# Substitutions in a helical minibinder against a ClbS/DfsB family protein

The starting design is a 63-residue minibinder that lays two helices against a bacterial four-helix bundle protein of the ClbS/DfsB family.

Target sequence: MIDRRELLQNMQAGRSRLESAVAGLRDEQFLAPVLDGGWSIKDVLAHLAFWENRVGDIYLGLVIGELSNLEGENLSVDALNALVYERNRLTPLAQVRENESWAYQALKRFAAAASEEHLFSPTCFAWTRGHPFVEWIIGNTYEHYDEHLPVLLAWRKKQPG

Starting binder sequence: MTREERLKEAFKVLKEMLQAAIEDYSDSPGKETSEDNFINVLDRFRNRMSIIEKALEKEKEQQ

The binder's first helix runs from target V63 and I64 across F110 to W102. Its second helix touches target E98 and W102 at one end, and D57, L60 and I64 toward the other. All structures and binding effects described here are computed rather than measured. Each variant is built on, and compared with, the incumbent, the best design up to that point.

## 1. Positions 13, 17 and 48

This variant changes V to E at position 13, M to I at position 17 and R to N at position 48. Binder V13 and M17 flank target F110, while binder R48 forms a salt bridge with target D57 and a hydrogen bond to the N53 backbone.

With these substitutions, the binder's hold is predicted to loosen sharply, and no reliable binding arrangement emerges. Placing a charge on a nonpolar patch and losing the salt bridge are both plausible causes.

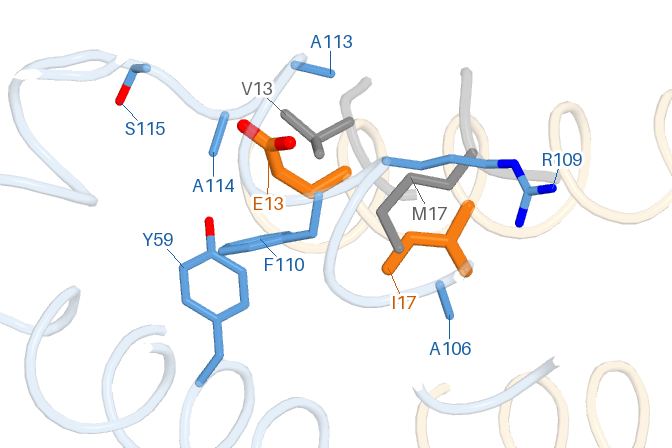
Binder substitutions V13E and M17I near target F110 and A113, with old side chains gray, new ones orange and target residues blue. Dashes in these pictures mark polar contacts in a single prediction; the text counts only contacts that most of the models share.

## 2. Positions 10, 17 and 37

The substitutions are A to I at position 10, M to R at position 17 and N to Y at position 37. The original residues touch target Y59 and V63, the F110 patch, and E98, respectively.

Contact with the target should weaken greatly. The model cannot place the binder with confidence; crowding or a buried arginine could be responsible.

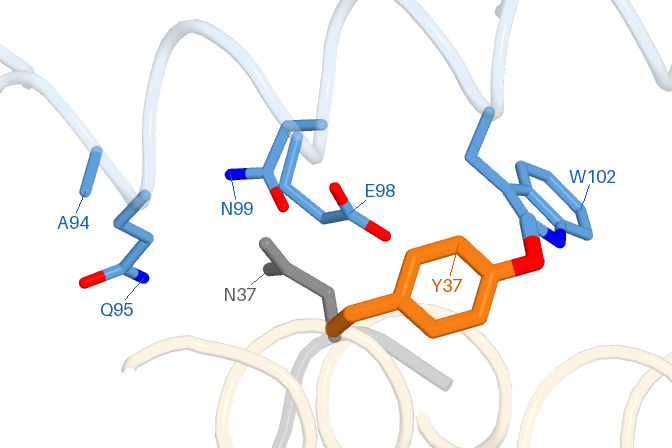
Binder N37Y near target Q95, E98 and W102.

## 3. Positions 41 and 55

Here V changes to F at position 41, and A to I at position 55. The valine rests on target W102, and the alanine grazes target I64.

Binding is presumably much reduced, with no dependable docked structure. Both side chains grow, so either may lack room.

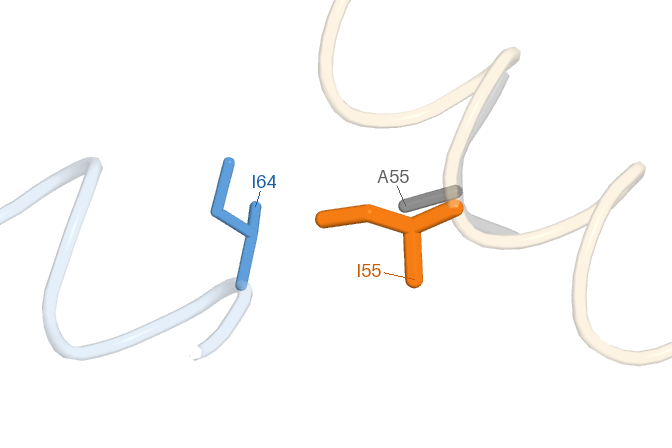
Binder A55I beside target I64, with the variant overlaid on the earlier pose.

## 4. Positions 16 and 48

This variant changes E to L at position 16, which skims target A113, and R to A at position 48, which engages target N53, G56, D57 and L60.

The pair seems to strongly disfavor complex formation, leaving the binder's placement uncertain. Losing the arginine is the likelier cause, since variant 1 also removes it, though neither variant isolates that change.

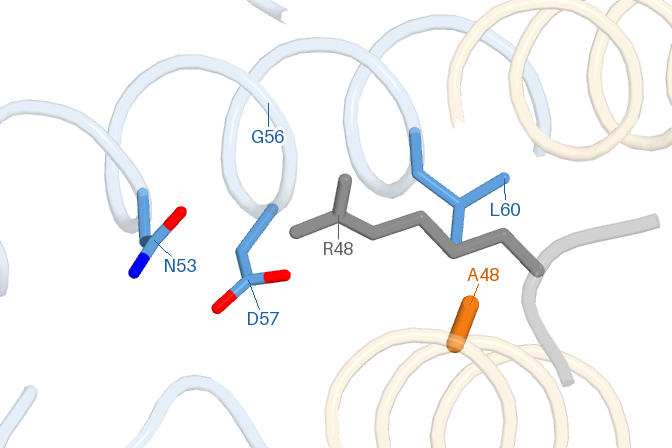
Binder R48A near target N53, G56, D57 and L60.

## 5. Position 37

The only substitution is N to I at position 37, where the asparagine lies against target E98.

Provided the isoleucine is present, the hold is expected to tighten, and this variant becomes the incumbent. Binder I37 touches target Q95, E98 and N99, probably covering their carbon-rich portions better than asparagine can.

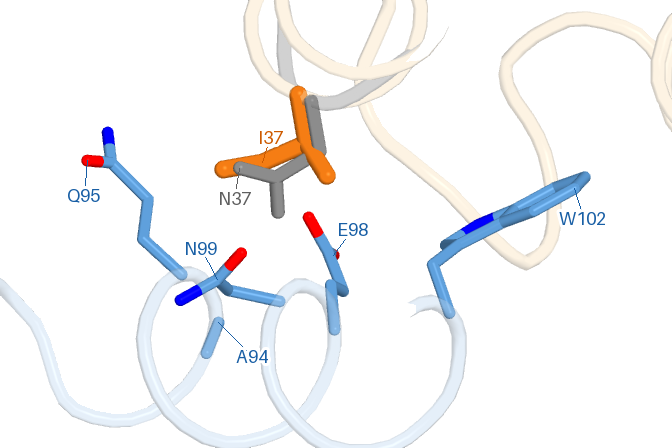
Binder N37I near target Q95, E98 and N99.

## 6. Positions 3, 7 and 13

The changes are R to I at position 3, L to F at position 7 and V to E at position 13. The arginine hydrogen-bonds to the target I64 backbone, the leucine touches target V63 and I64, and the valine sits on the F110 patch.

Predicted binding weakens markedly. The binder shifts: its I3 has no lasting contact, its F7 keeps only target I64, and its E13 meets target Y59 and F110. Those rings probably suit a carboxylate poorly, although the other substitutions may contribute.

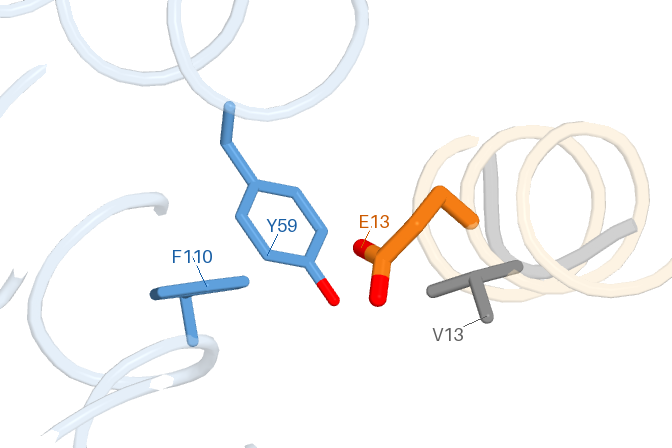
Binder V13E near target Y59 and F110, with the old binder overlaid on the new pose.

## 7. Positions 24 and 39

This variant changes D to L at position 24 and I to K at position 39. The aspartate forms a salt bridge with target R109; the isoleucine makes no consistent target contact.

Binding is presumably enhanced, and both substitutions join the incumbent. Binder L24 lies on target W102 and Q105, while binder E16 now presses against R109. Covering the tryptophan may outweigh an exposed salt bridge, but binder K39, still clear of the target, could help indirectly.

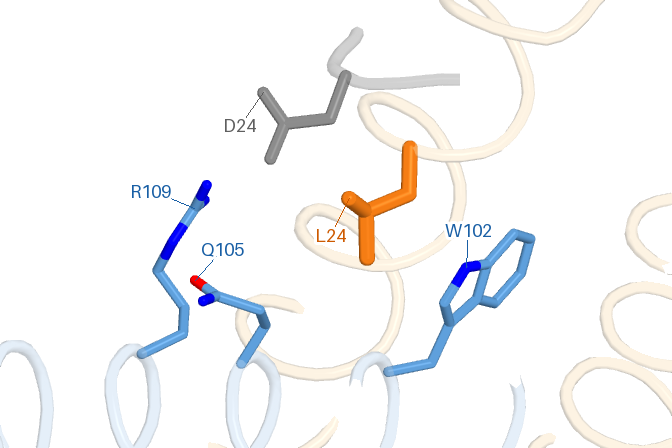
Binder D24L near target W102, Q105 and R109.

## 8. Positions 10, 14 and 16

The substitutions are A to L at position 10, L to Q at position 14 and E to Y at position 16. The alanine abuts target Y59 and V63, the leucine brushes target G56, Y59 and L60, and the glutamate pairs with target R109.

Relative to the incumbent, complex formation seems heavily disfavored, and no trustworthy pose is found. As in variant 2, a larger residue at position 10 may not fit; the glutamine could also disturb the binder's core.

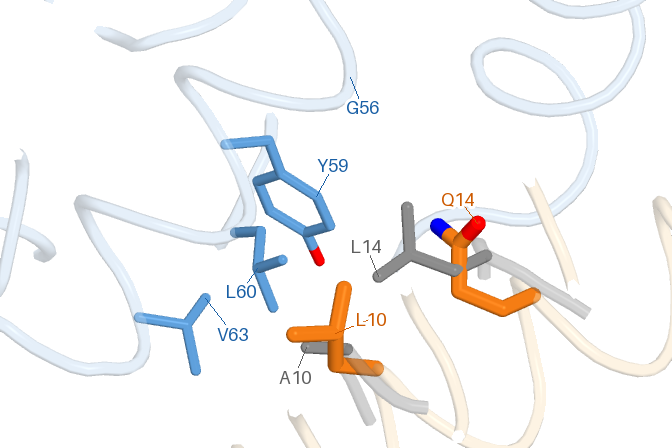
Binder A10L and L14Q near target Y59, L60 and V63.

## 9. Positions 3, 16 and 36

Here R changes to Q at position 3, E to A at position 16 and D to K at position 36. The arginine binds the target I64 backbone, the glutamate bridges to target R109, and the aspartate only grazes target Q95.

The modelled hold tightens, and all three substitutions are carried forward. Binder Q3 hydrogen-bonds to the target V63 backbone, binder K36 rests on target Q95, and binder A16 keeps only marginal contact. The gain cannot be assigned to one change, but the salt bridge from position 16 appears dispensable.

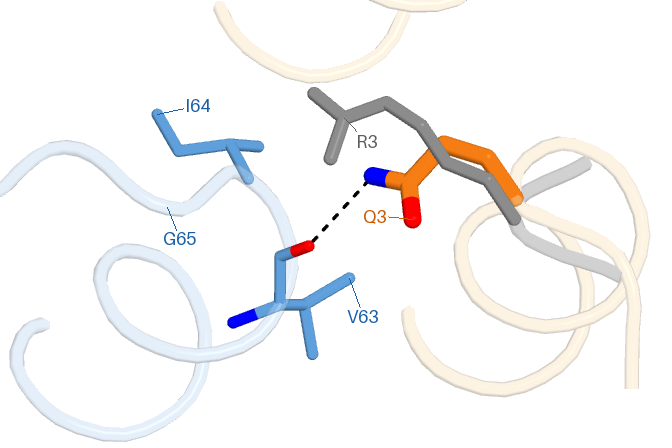
Binder R3Q near target V63 and I64.

## 10. Position 33

This variant changes T to I at position 33. The threonine touches target A94 and Q95 and hydrogen-bonds to target E98.

When isoleucine replaces it, contact should weaken substantially. Binder I33 meets target W102 instead, and the salt bridge between binder E23 and target R109 disappears. Without the hydroxyl, this end of the binder may seat differently.

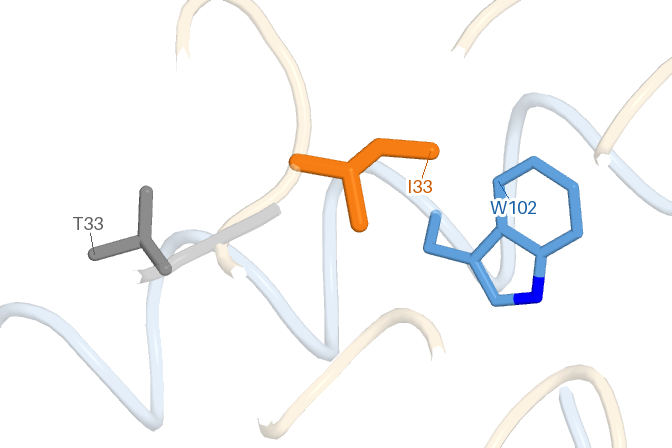
Binder T33I beside target W102, with the old binder overlaid on the new pose.

## 11. Position 6

The substitution is R to S at position 6, where the arginine hydrogen-bonds to the target C124 backbone and lies on F125.

Binding is presumably maintained, and the incumbent stays. The serine hydrogen-bonds to target H118, and binder M1 and E9 gain nearby contacts that may offset the loss.

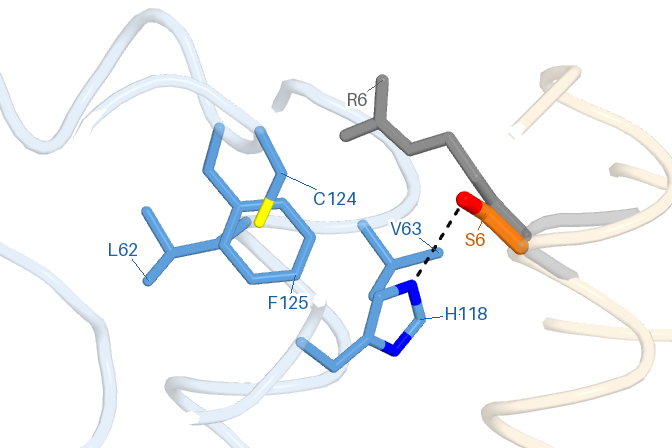
Binder R6S near target H118, C124 and F125.

## 12. Positions 21, 30 and 33

The changes are A to I at position 21, G to N at position 30 and T to I at position 33. The alanine touches target W102, the loop glycine has no regular partner, and the threonine bonds to target E98.

Together they seem to leave complex formation essentially unaffected, and none is adopted. Binder I21 reaches target A106 as well as W102, binder N30 stays clear, and binder I33 remains on target A94. Compared with variant 10, one or both companion changes apparently compensate for replacing the threonine.

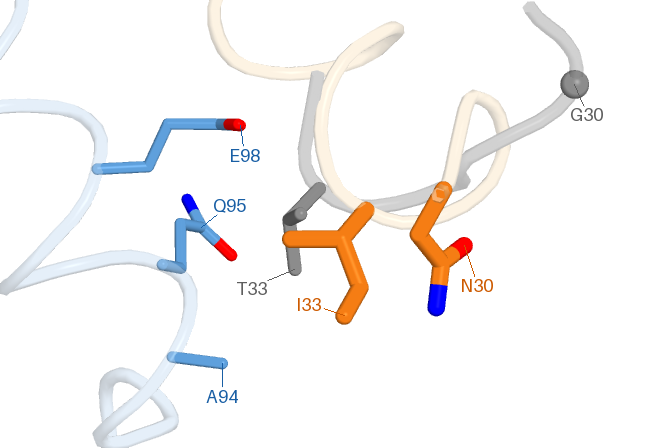
Binder T33I and G30N, with target A94, Q95 and E98.

## 13. Position 14

This variant changes L to F at position 14, where the leucine only just reaches target G56, Y59 and L60.

The predicted hold stays about the same, so the incumbent is retained. The phenylalanine contacts all three more fully; why this brings no gain is unclear.

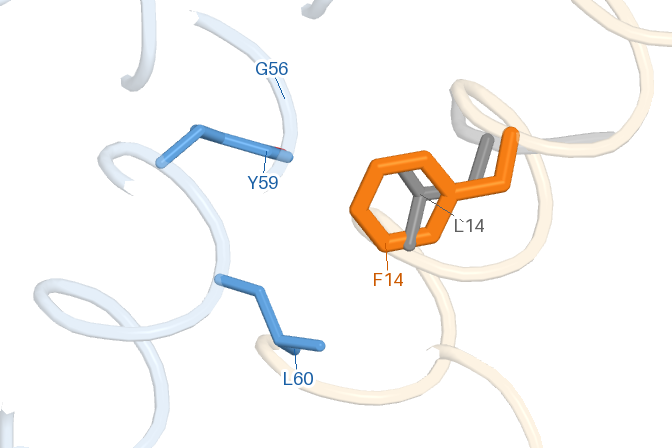
Binder L14F near target G56, Y59 and L60.

## 14. Positions 15, 17 and 21

The substitutions are K to N at position 15, M to L at position 17 and A to I at position 21. The lysine is away from the interface, the methionine touches target A106 and F110, and the alanine meets target W102.

Contact with the target should weaken greatly. Binder L17 trades target A106 for R109, binder I21 gains A106, and binder N15 remains unengaged. Since isoleucine at 21 is tolerated in variant 12, suspicion falls on the branched leucine, or on asparagine destabilizing the helix.

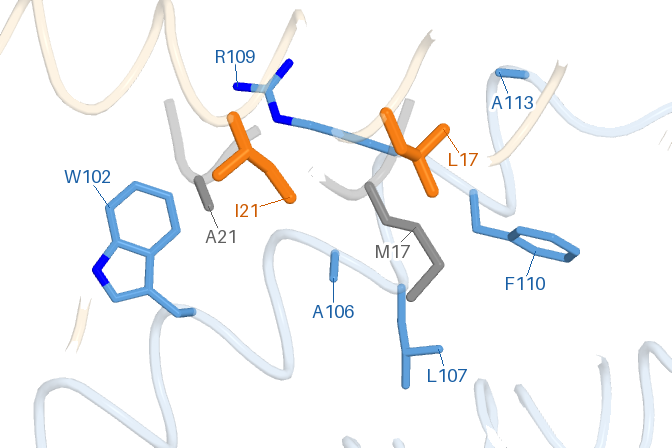
Binder M17L and A21I near target W102, A106, R109 and F110.

## 15. Positions 13, 17 and 34

Here V changes to A at position 13, M to L at position 17 and S to G at position 34. The first two residues share target F110, while the serine hydrogen-bonds to target E98 and touches W102.

Binding is presumably far lower. The pose moves, bringing binder A13 to target Y59 and V63, and binder L17 to target G56, Y59 and F110; binder G34 loses contact. Altering the central packing while removing a polar anchor probably lets the helices slide.

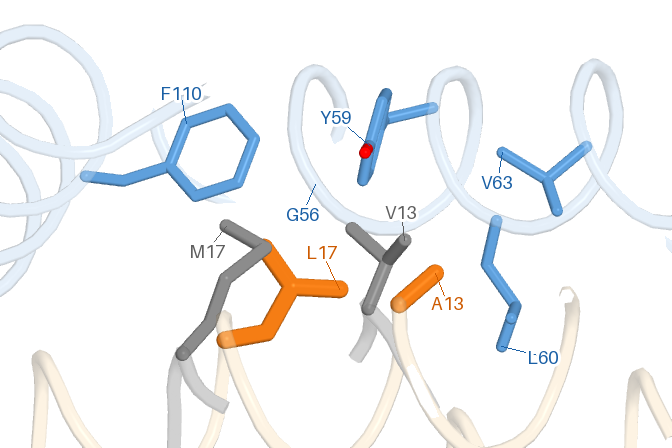
Binder M17L and V13A near target Y59, V63 and F110, with the old binder overlaid on the new pose.

## 16. Positions 9 and 32

This variant changes E to A at position 9 and E to K at position 32. The first glutamate hydrogen-bonds to the target S115 backbone and rests on H118; the second has no steady partner.

The pair seems to strongly disfavor complex formation. Binder A9 barely reaches target H118, binder K32 skims target E98, and the salt bridge from binder K31 to E98 is lost. Either polar loss could explain the decline.

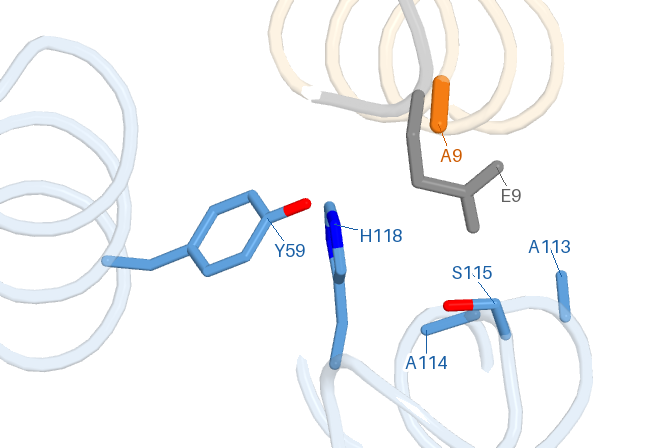
Binder E9A near target S115 and H118.

## The best design and what the target favors

Variant 9 is the best overall, with a confidently modelled interface and predicted binding far better than the start. It carries binder substitutions R3Q, E16A, D24L, D36K, N37I and I39K.

Final binder sequence: MTQEERLKEAFKVLKAMLQAAIELYSDSPGKETSEKIFKNVLDRFRNRMSIIEKALEKEKEQQ

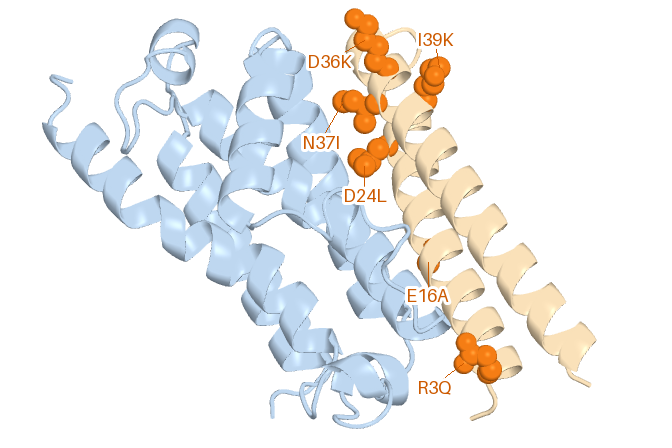
The final complex, with the target pale blue, the binder pale orange and side chains that differ from the start as orange spheres.

The predictions favor nonpolar coverage around target W102, with isoleucine at binder position 37, the only gain isolated to one substitution, and leucine at 24. Against target Y59, V63 and F110, they favor alanine at 10, valine at 13 and methionine at 17. They also favor keeping the binder's polar anchors: R48 for target D57 and N53, E9 for the target S115 backbone, and T33 and S34 for target E98. Binder positions 6 and 14 tolerate serine and phenylalanine, respectively, and position 16 needs no charge.

The changes to avoid appear to be bulk at position 10, charge at 13 or 17, branching at 17, and loss of those anchors, although most of this evidence comes from combined substitutions.